Q: What surface of the target does this binder cover?

A: It covers a patch of loops, strands and short helical stretches, where leucines and glycines lie among charged side chains and tyrosines. The target is an Immunity 26/phosphotriesterase HocA family protein from Kribbella. All structures and binding outcomes here are computed predictions, not measurements.

Q: The target sequence is: MGESITEGDLVAIPLNGGDAYAVGVVARRASSGLLLAYFSGKKFSGVPTVTAANFDPEESVWITRVGDLGLIEGTWKPIGSLPRWDRRQWPVPIFGRFEELSGRYFRSKYDDELAYKGQALSTEEVVRQLPEDGLAGAEFAELRLQRLLAAEPIQAV

The starting binder, a 76-residue minibinder, is: MSLKEIIKKSKEDGLSEQGQFFAIFVFEMVGKHLNLSSEKEAVRMVLHAYEEAKQRFPGKELSNEELLIVVKYLLR

Each mutant is built on the best design so far, the incumbent, and compared with it. Does H48Y leave binding unchanged?

A: No, predicted binding goes down. In the binder's third helix, His48 rests against target Leu34. Tyrosine keeps that contact and adds target Gly33, so the contacts don't explain the loss.

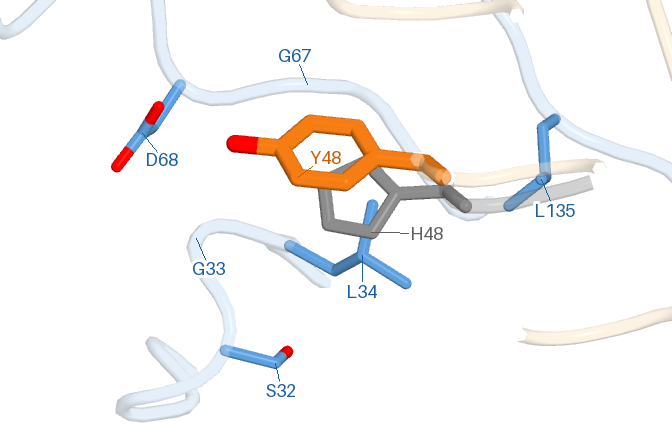
H48Y, with the old side chain gray, the new one orange and target residues, including Gly33 and Leu34, blue. These views use one predicted model apiece and draw its polar contacts as dashes; only those that persist from model to model count as bonds in the text.

Q: How would you classify the effect of S38D on binding?

A: Decreased, in the prediction. The backbone of binder loop residue Ser38 hydrogen-bonds to target Glu139, whereas aspartate only grazes target Leu69 and Glu139. Placing one acid near another may be the cost.

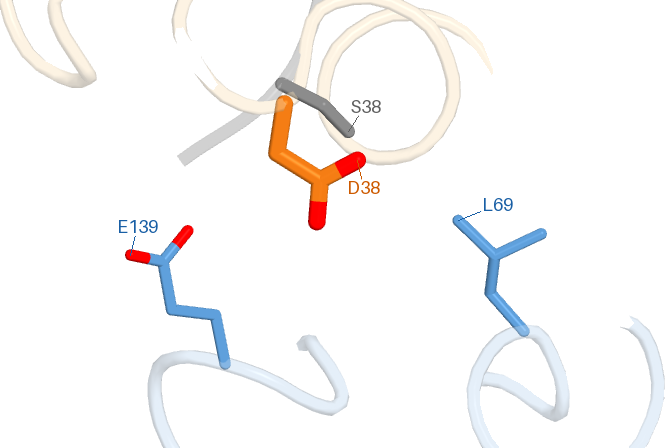
S38D beside target Leu69 and Glu139.

Q: Does E52D weaken or strengthen the binder's grip?

A: It greatly strengthens the predicted grip, and this mutant becomes the incumbent. In the third helix, Asp52 keeps the salt bridge to target Arg65 but gives up glutamate's contacts with target Tyr110. Elsewhere, binder Leu3 and Glu28 gain contacts with target Glu100. The shorter acid may let the binder settle into a better position.

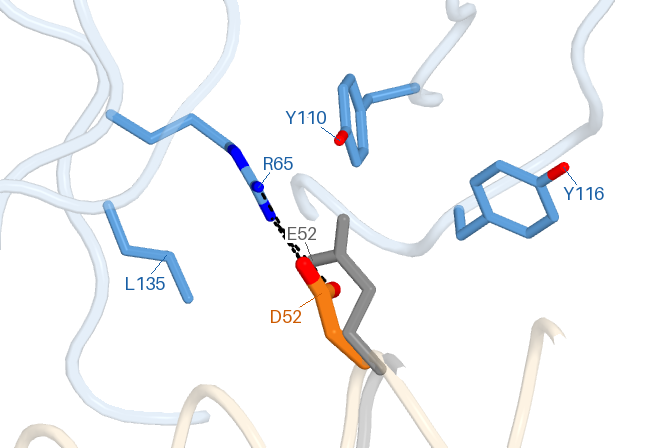
E52D with target Arg65 and Tyr110.

Q: Is M29Y bad news for binding?

A: Yes, modelled binding suffers. Met29, in the binder's second helix, touches target Gly134 and shares a backbone hydrogen bond with Leu135. Tyrosine keeps these and adds hydrogen bonds to target Arg65 and Tyr110, but binder Met45 and His48 lose contact with target Leu135. The ring may displace its neighbours.

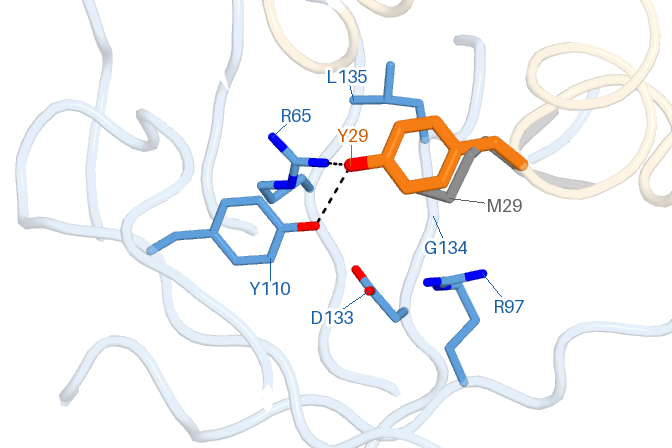
M29Y among target Arg65, Tyr110, Gly134 and Leu135.

Q: Is the interaction likely to be reinforced by F27W+L36P+R44H+M45H?

A: No, it is predicted to be badly undermined. Binder Trp27 gains packing on target Glu100, but Pro36 lets go of target Glu139. In the third helix, His44 lacks arginine's salt bridge to target Asp68, and His45 keeps target Leu135 while losing Ala136 and Gly137. No single mutation can be blamed.

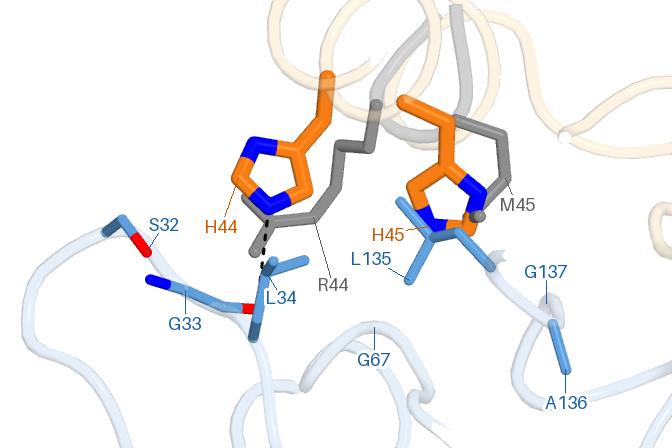
M45H and R44H near target Gly33, Leu135, Ala136 and Gly137.

Q: Would you keep the L36K mutant or drop it?

A: Drop it; predicted binding falls. This binder loop residue shifts from target Glu139 to Leu143, and the lysine forms no salt bridge. Binder Ser38 gains hydrogen bonding to Glu139 while Ser37 loses some, apparently an unprofitable rearrangement.

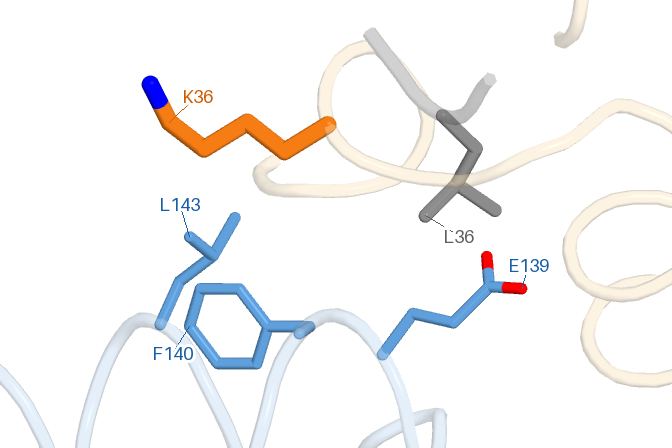
L36K beside target Glu139, Phe140 and Leu143.

Q: Does F27Y+M29D+H33F+R56L leave binding unchanged?

A: No, predicted binding drops sharply, and the binder cannot be placed reliably. In the incumbent, binder Arg56 hydrogen-bonds to target Tyr110 and Gln119 and pairs with Asp133, which leucine cannot do. Aspartate would also put a charge where binder Met29 meets target Gly134. Either could matter, as could the new rings.

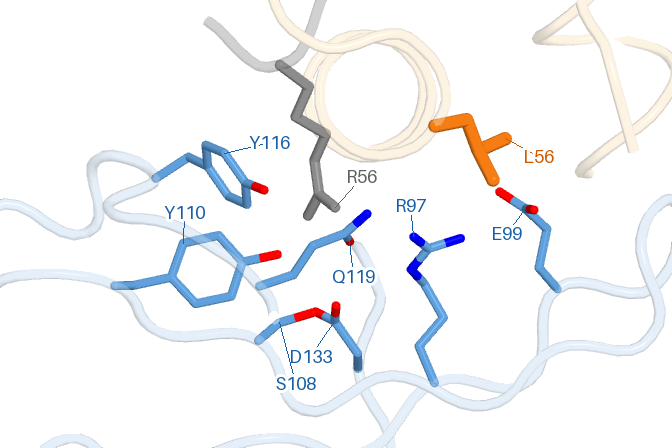
R56L, laid onto the incumbent's pose, near target Tyr110, Gln119 and Asp133.

Q: Is binding increased, decreased or unchanged with E41Y?

A: Greatly decreased, by the prediction. Glu41, in the binder's third helix, hydrogen-bonds to the backbone of target Ala138 and Glu139. Tyrosine still packs there but bonds to target Glu73 instead. A carboxylate suits the exposed amides at the start of a helix, which probably outweighs the nearby charge of Glu139.

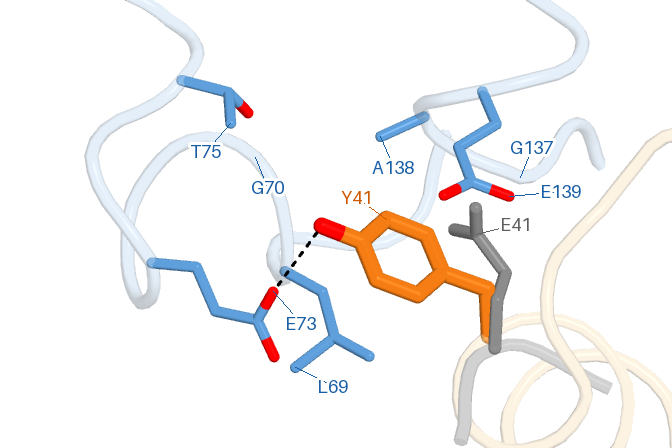
E41Y with target Leu69, Glu73, Ala138 and Glu139.

Q: Does L3K+H48V+D52I+R56Y tighten or loosen the grip?

A: It loosens the modelled grip considerably. Lys3, in the binder's first helix, gains a salt bridge to target Glu100. However, Ile52 and Tyr56 forfeit bridges to target Arg65 and Asp133, and the smaller Val48 retains only target Leu34. Together, the third helix's losses seem to outweigh the gain.

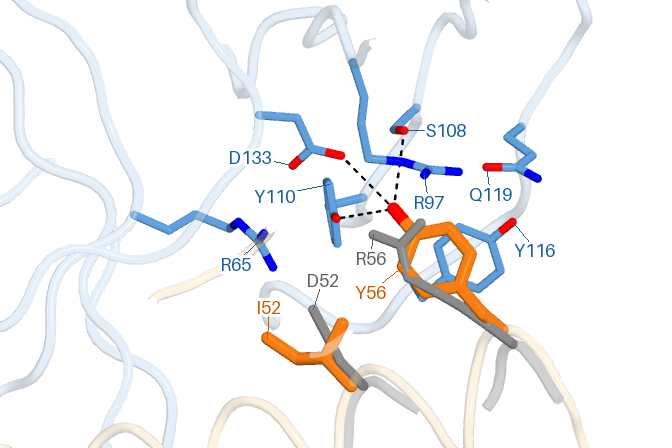
R56Y and D52I near target Arg65, Tyr110, Tyr116 and Asp133.

Q: Does E28N+K32R+L36K+E41R spell trouble for binding?

A: Yes, predicted binding suffers severely, with no trustworthy arrangement of the complex. In the incumbent, binder Glu28 holds the backbone of target Glu100 and Leu101, and Glu41 that of target Ala138 and Glu139. Replacing both acids may remove important anchors, though the new contacts are unknown.

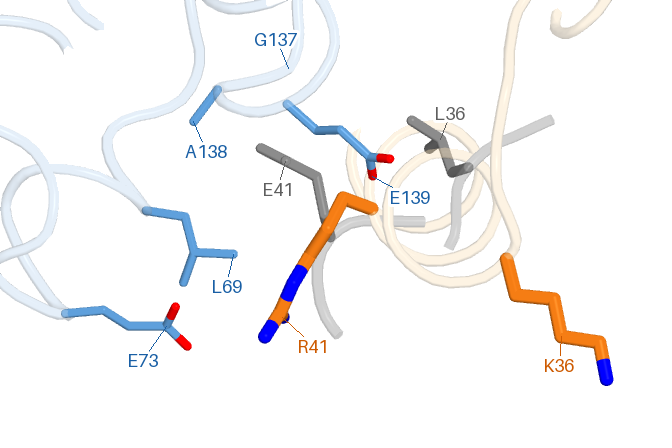
E41R and L36K, laid onto the incumbent's pose, near target Leu69, Ala138 and Glu139.

Q: Is E41R alone likely to reinforce the interaction?

A: No, it is expected to undermine it heavily. Binder Arg41 forms a salt bridge with target Glu73 but abandons glutamate's packing and backbone hydrogen bonds. As with tyrosine, reaching Glu73 seems a poor substitute for capping the target's helix.

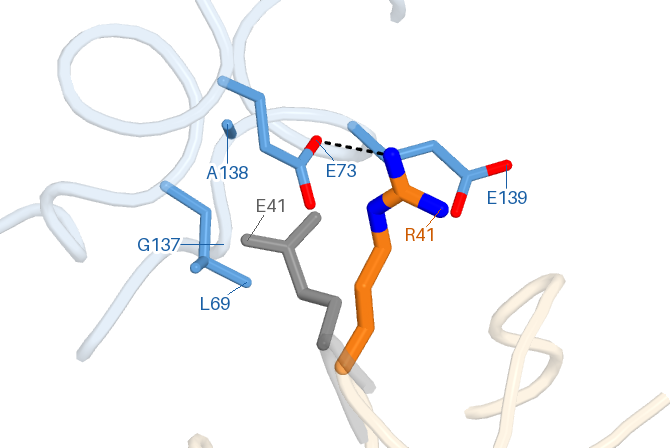
E41R with target Glu73, Ala138 and Glu139.

Q: Would you keep or drop D52I by itself?

A: Drop it; computed binding is far worse. Isoleucine leans on target Tyr116 and cannot pair with Arg65, while binder Arg56 loses its hydrogen bond to target Tyr110. This suggests that the charge at binder position 52 matters.

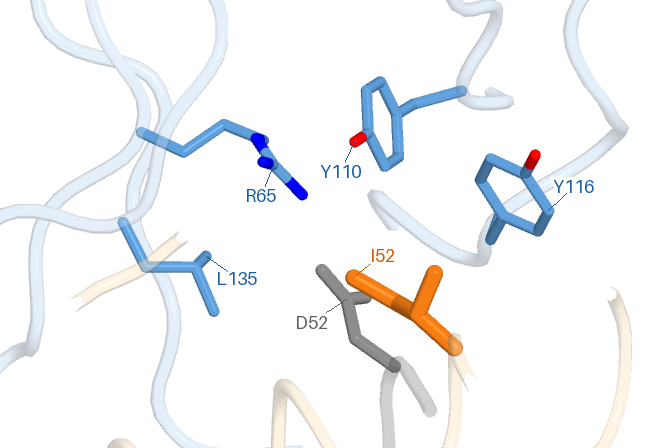
D52I beside target Arg65, Tyr110 and Tyr116.

Q: Does binding stay the same with H33N+L47K+H48F+K60L?

A: No, predicted binding goes up, and these mutations join E52D in the new incumbent. Binder loop residue Asn33 adds hydrogen bonds to the backbone of target Leu135 and Gly137, and Lys47 reaches the backbone of target Ser32. Phe48 stays on target Gly33 and Leu34, trading Leu135 for Gly67. Binder position 60 has no lasting contact before or after. The backbone bonds plausibly help, but the credit cannot be divided.

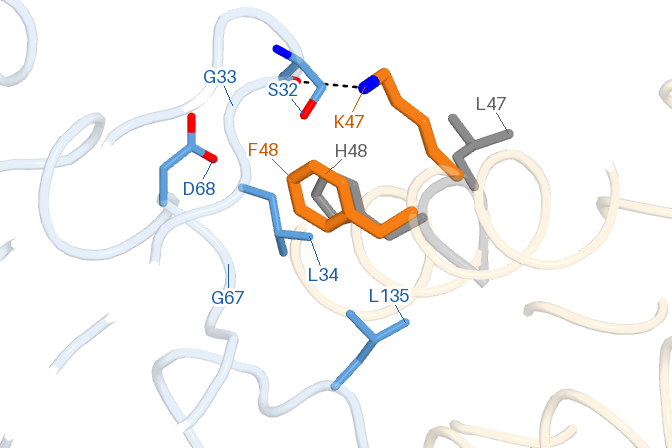
H48F and L47K near target Ser32, Gly33, Leu34 and Gly67.

Q: How would you classify E28Q+L36E+M45E+F48Y?

A: Predicted binding is greatly decreased. Binder Gln28 loses the hydrogen bonds to target Glu100 and Leu101, Glu36 leaves target Glu139, and Glu45 gives up methionine's packing on target Leu135 and Ala136. Binder Tyr48 adds hydrogen bonds to target Gly33 and Asp68, apparently too little compensation.

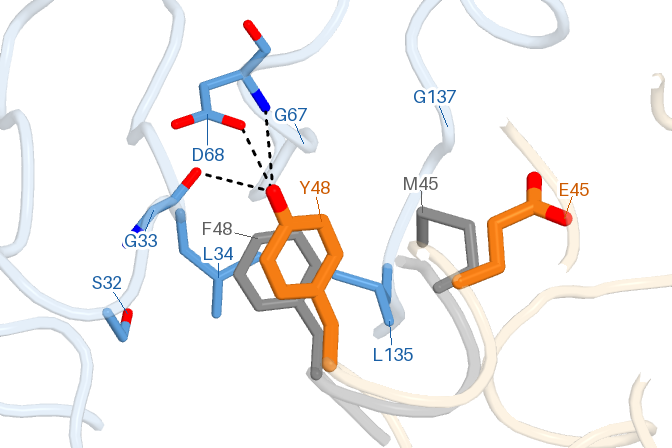
F48Y and M45E with target Gly33, Asp68, Leu135 and Gly137.

Q: Does S37K weaken or strengthen the grip?

A: Neither; the predicted grip is essentially unchanged, and the incumbent stays. This binder loop position keeps its backbone hydrogen bond to target Glu139, while lysine packing replaces serine's side-chain bond. The backbone may matter more than the side chain here.

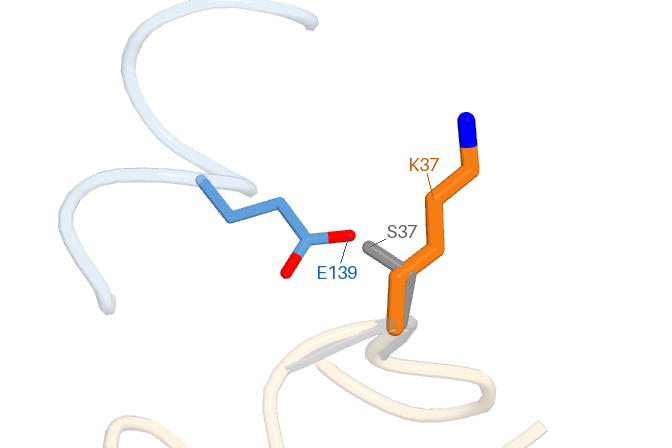
S37K beside target Glu139.

Q: Is G31E+L36E+M45E+F48Y bad news?

A: Yes, modelled binding suffers. Binder Glu31 makes no stable contact, and Glu36 only brushes the target. Binder Glu45 hydrogen-bonds to target Gly137, and Tyr48 to target Gly33 and Asp68. Yet methionine's packing on target Leu135 and Ala136 disappears, as does the salt bridge from binder Lys32 to target Glu132. The added polar contacts seem not to repay those losses.

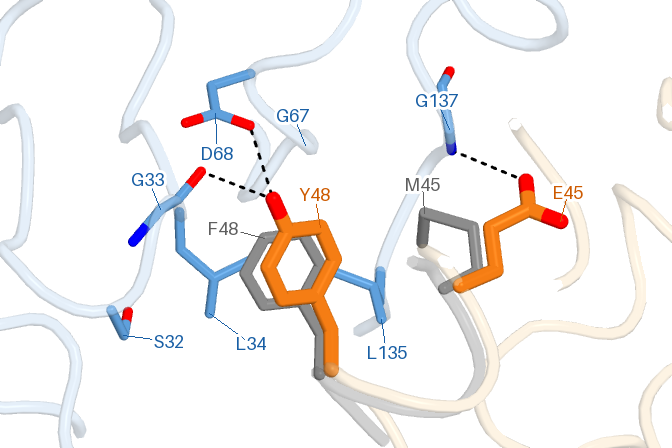
F48Y and M45E near target Gly33, Asp68 and Gly137.

Q: Is E41Y+F48M+E51M+D52E likely to reinforce the interaction?

A: No, it is predicted to undermine it. All these mutations lie in the binder's third helix. Tyr41 loses the bonds to the target backbone, Met48 loses target Gly33, Met51 settles against target Ser32, and Glu52 still pairs with target Arg65. The earlier single mutants make positions 41 and 52 plausible causes.

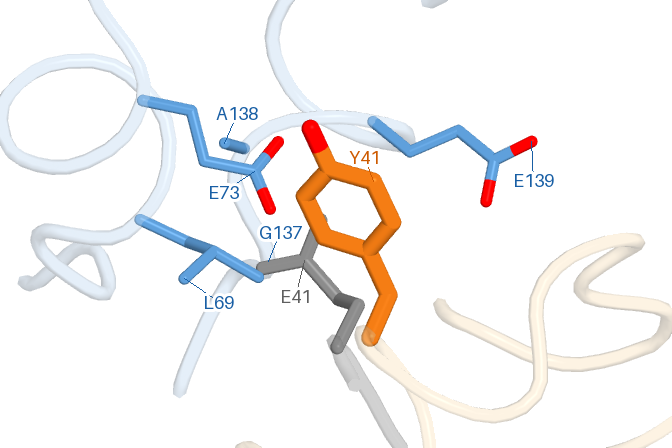
E41Y among target Leu69, Ala138 and Glu139.

Q: Which design comes out best overall?

A: The one carrying H33N+L47K+H48F+E52D+K60L. It is predicted to bind far better than the start, with a confidently modelled interface. Its sequence is: MSLKEIIKKSKEDGLSEQGQFFAIFVFEMVGKNLNLSSEKEAVRMVKFAYEDAKQRFPGLELSNEELLIVVKYLLR

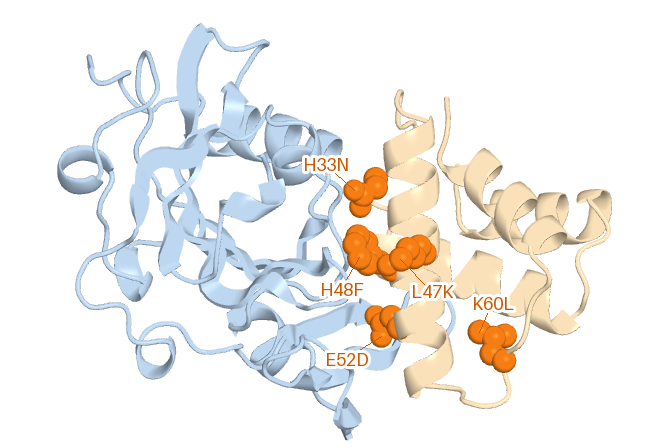
The final complex, with the target pale blue, the binder pale orange and side chains that differ from the start as orange spheres.

Q: What does this target want from a binder?

A: The predictions most clearly favor two well-placed binder acids: glutamate at 41, against the backbone of target Ala138 and Glu139, and aspartate at 52, paired with target Arg65. At 52, length appears to count as well as charge. Single mutants also favor methionine over tyrosine at 29 and leucine over lysine at 36, while 37 accepts serine or lysine.

Less certainly, because the evidence comes from combined mutations, they favor binder Met45 on target Leu135 through Gly137, and Phe48 over target Gly33, Leu34 and Gly67. Around that packing, binder Glu28, Asn33 and Lys47 hydrogen-bond to the target backbone, Arg44 pairs with target Asp68, and Arg56 bonds to target Tyr110 and Gln119.

They disfavor tyrosine or arginine at binder position 41, isoleucine at 52, aspartate at 38, tyrosine at 48, and combinations that put polar residues at 45. On this surface, a new salt bridge or hydrogen bond is seldom predicted to help when it costs existing backbone bonds or nonpolar packing.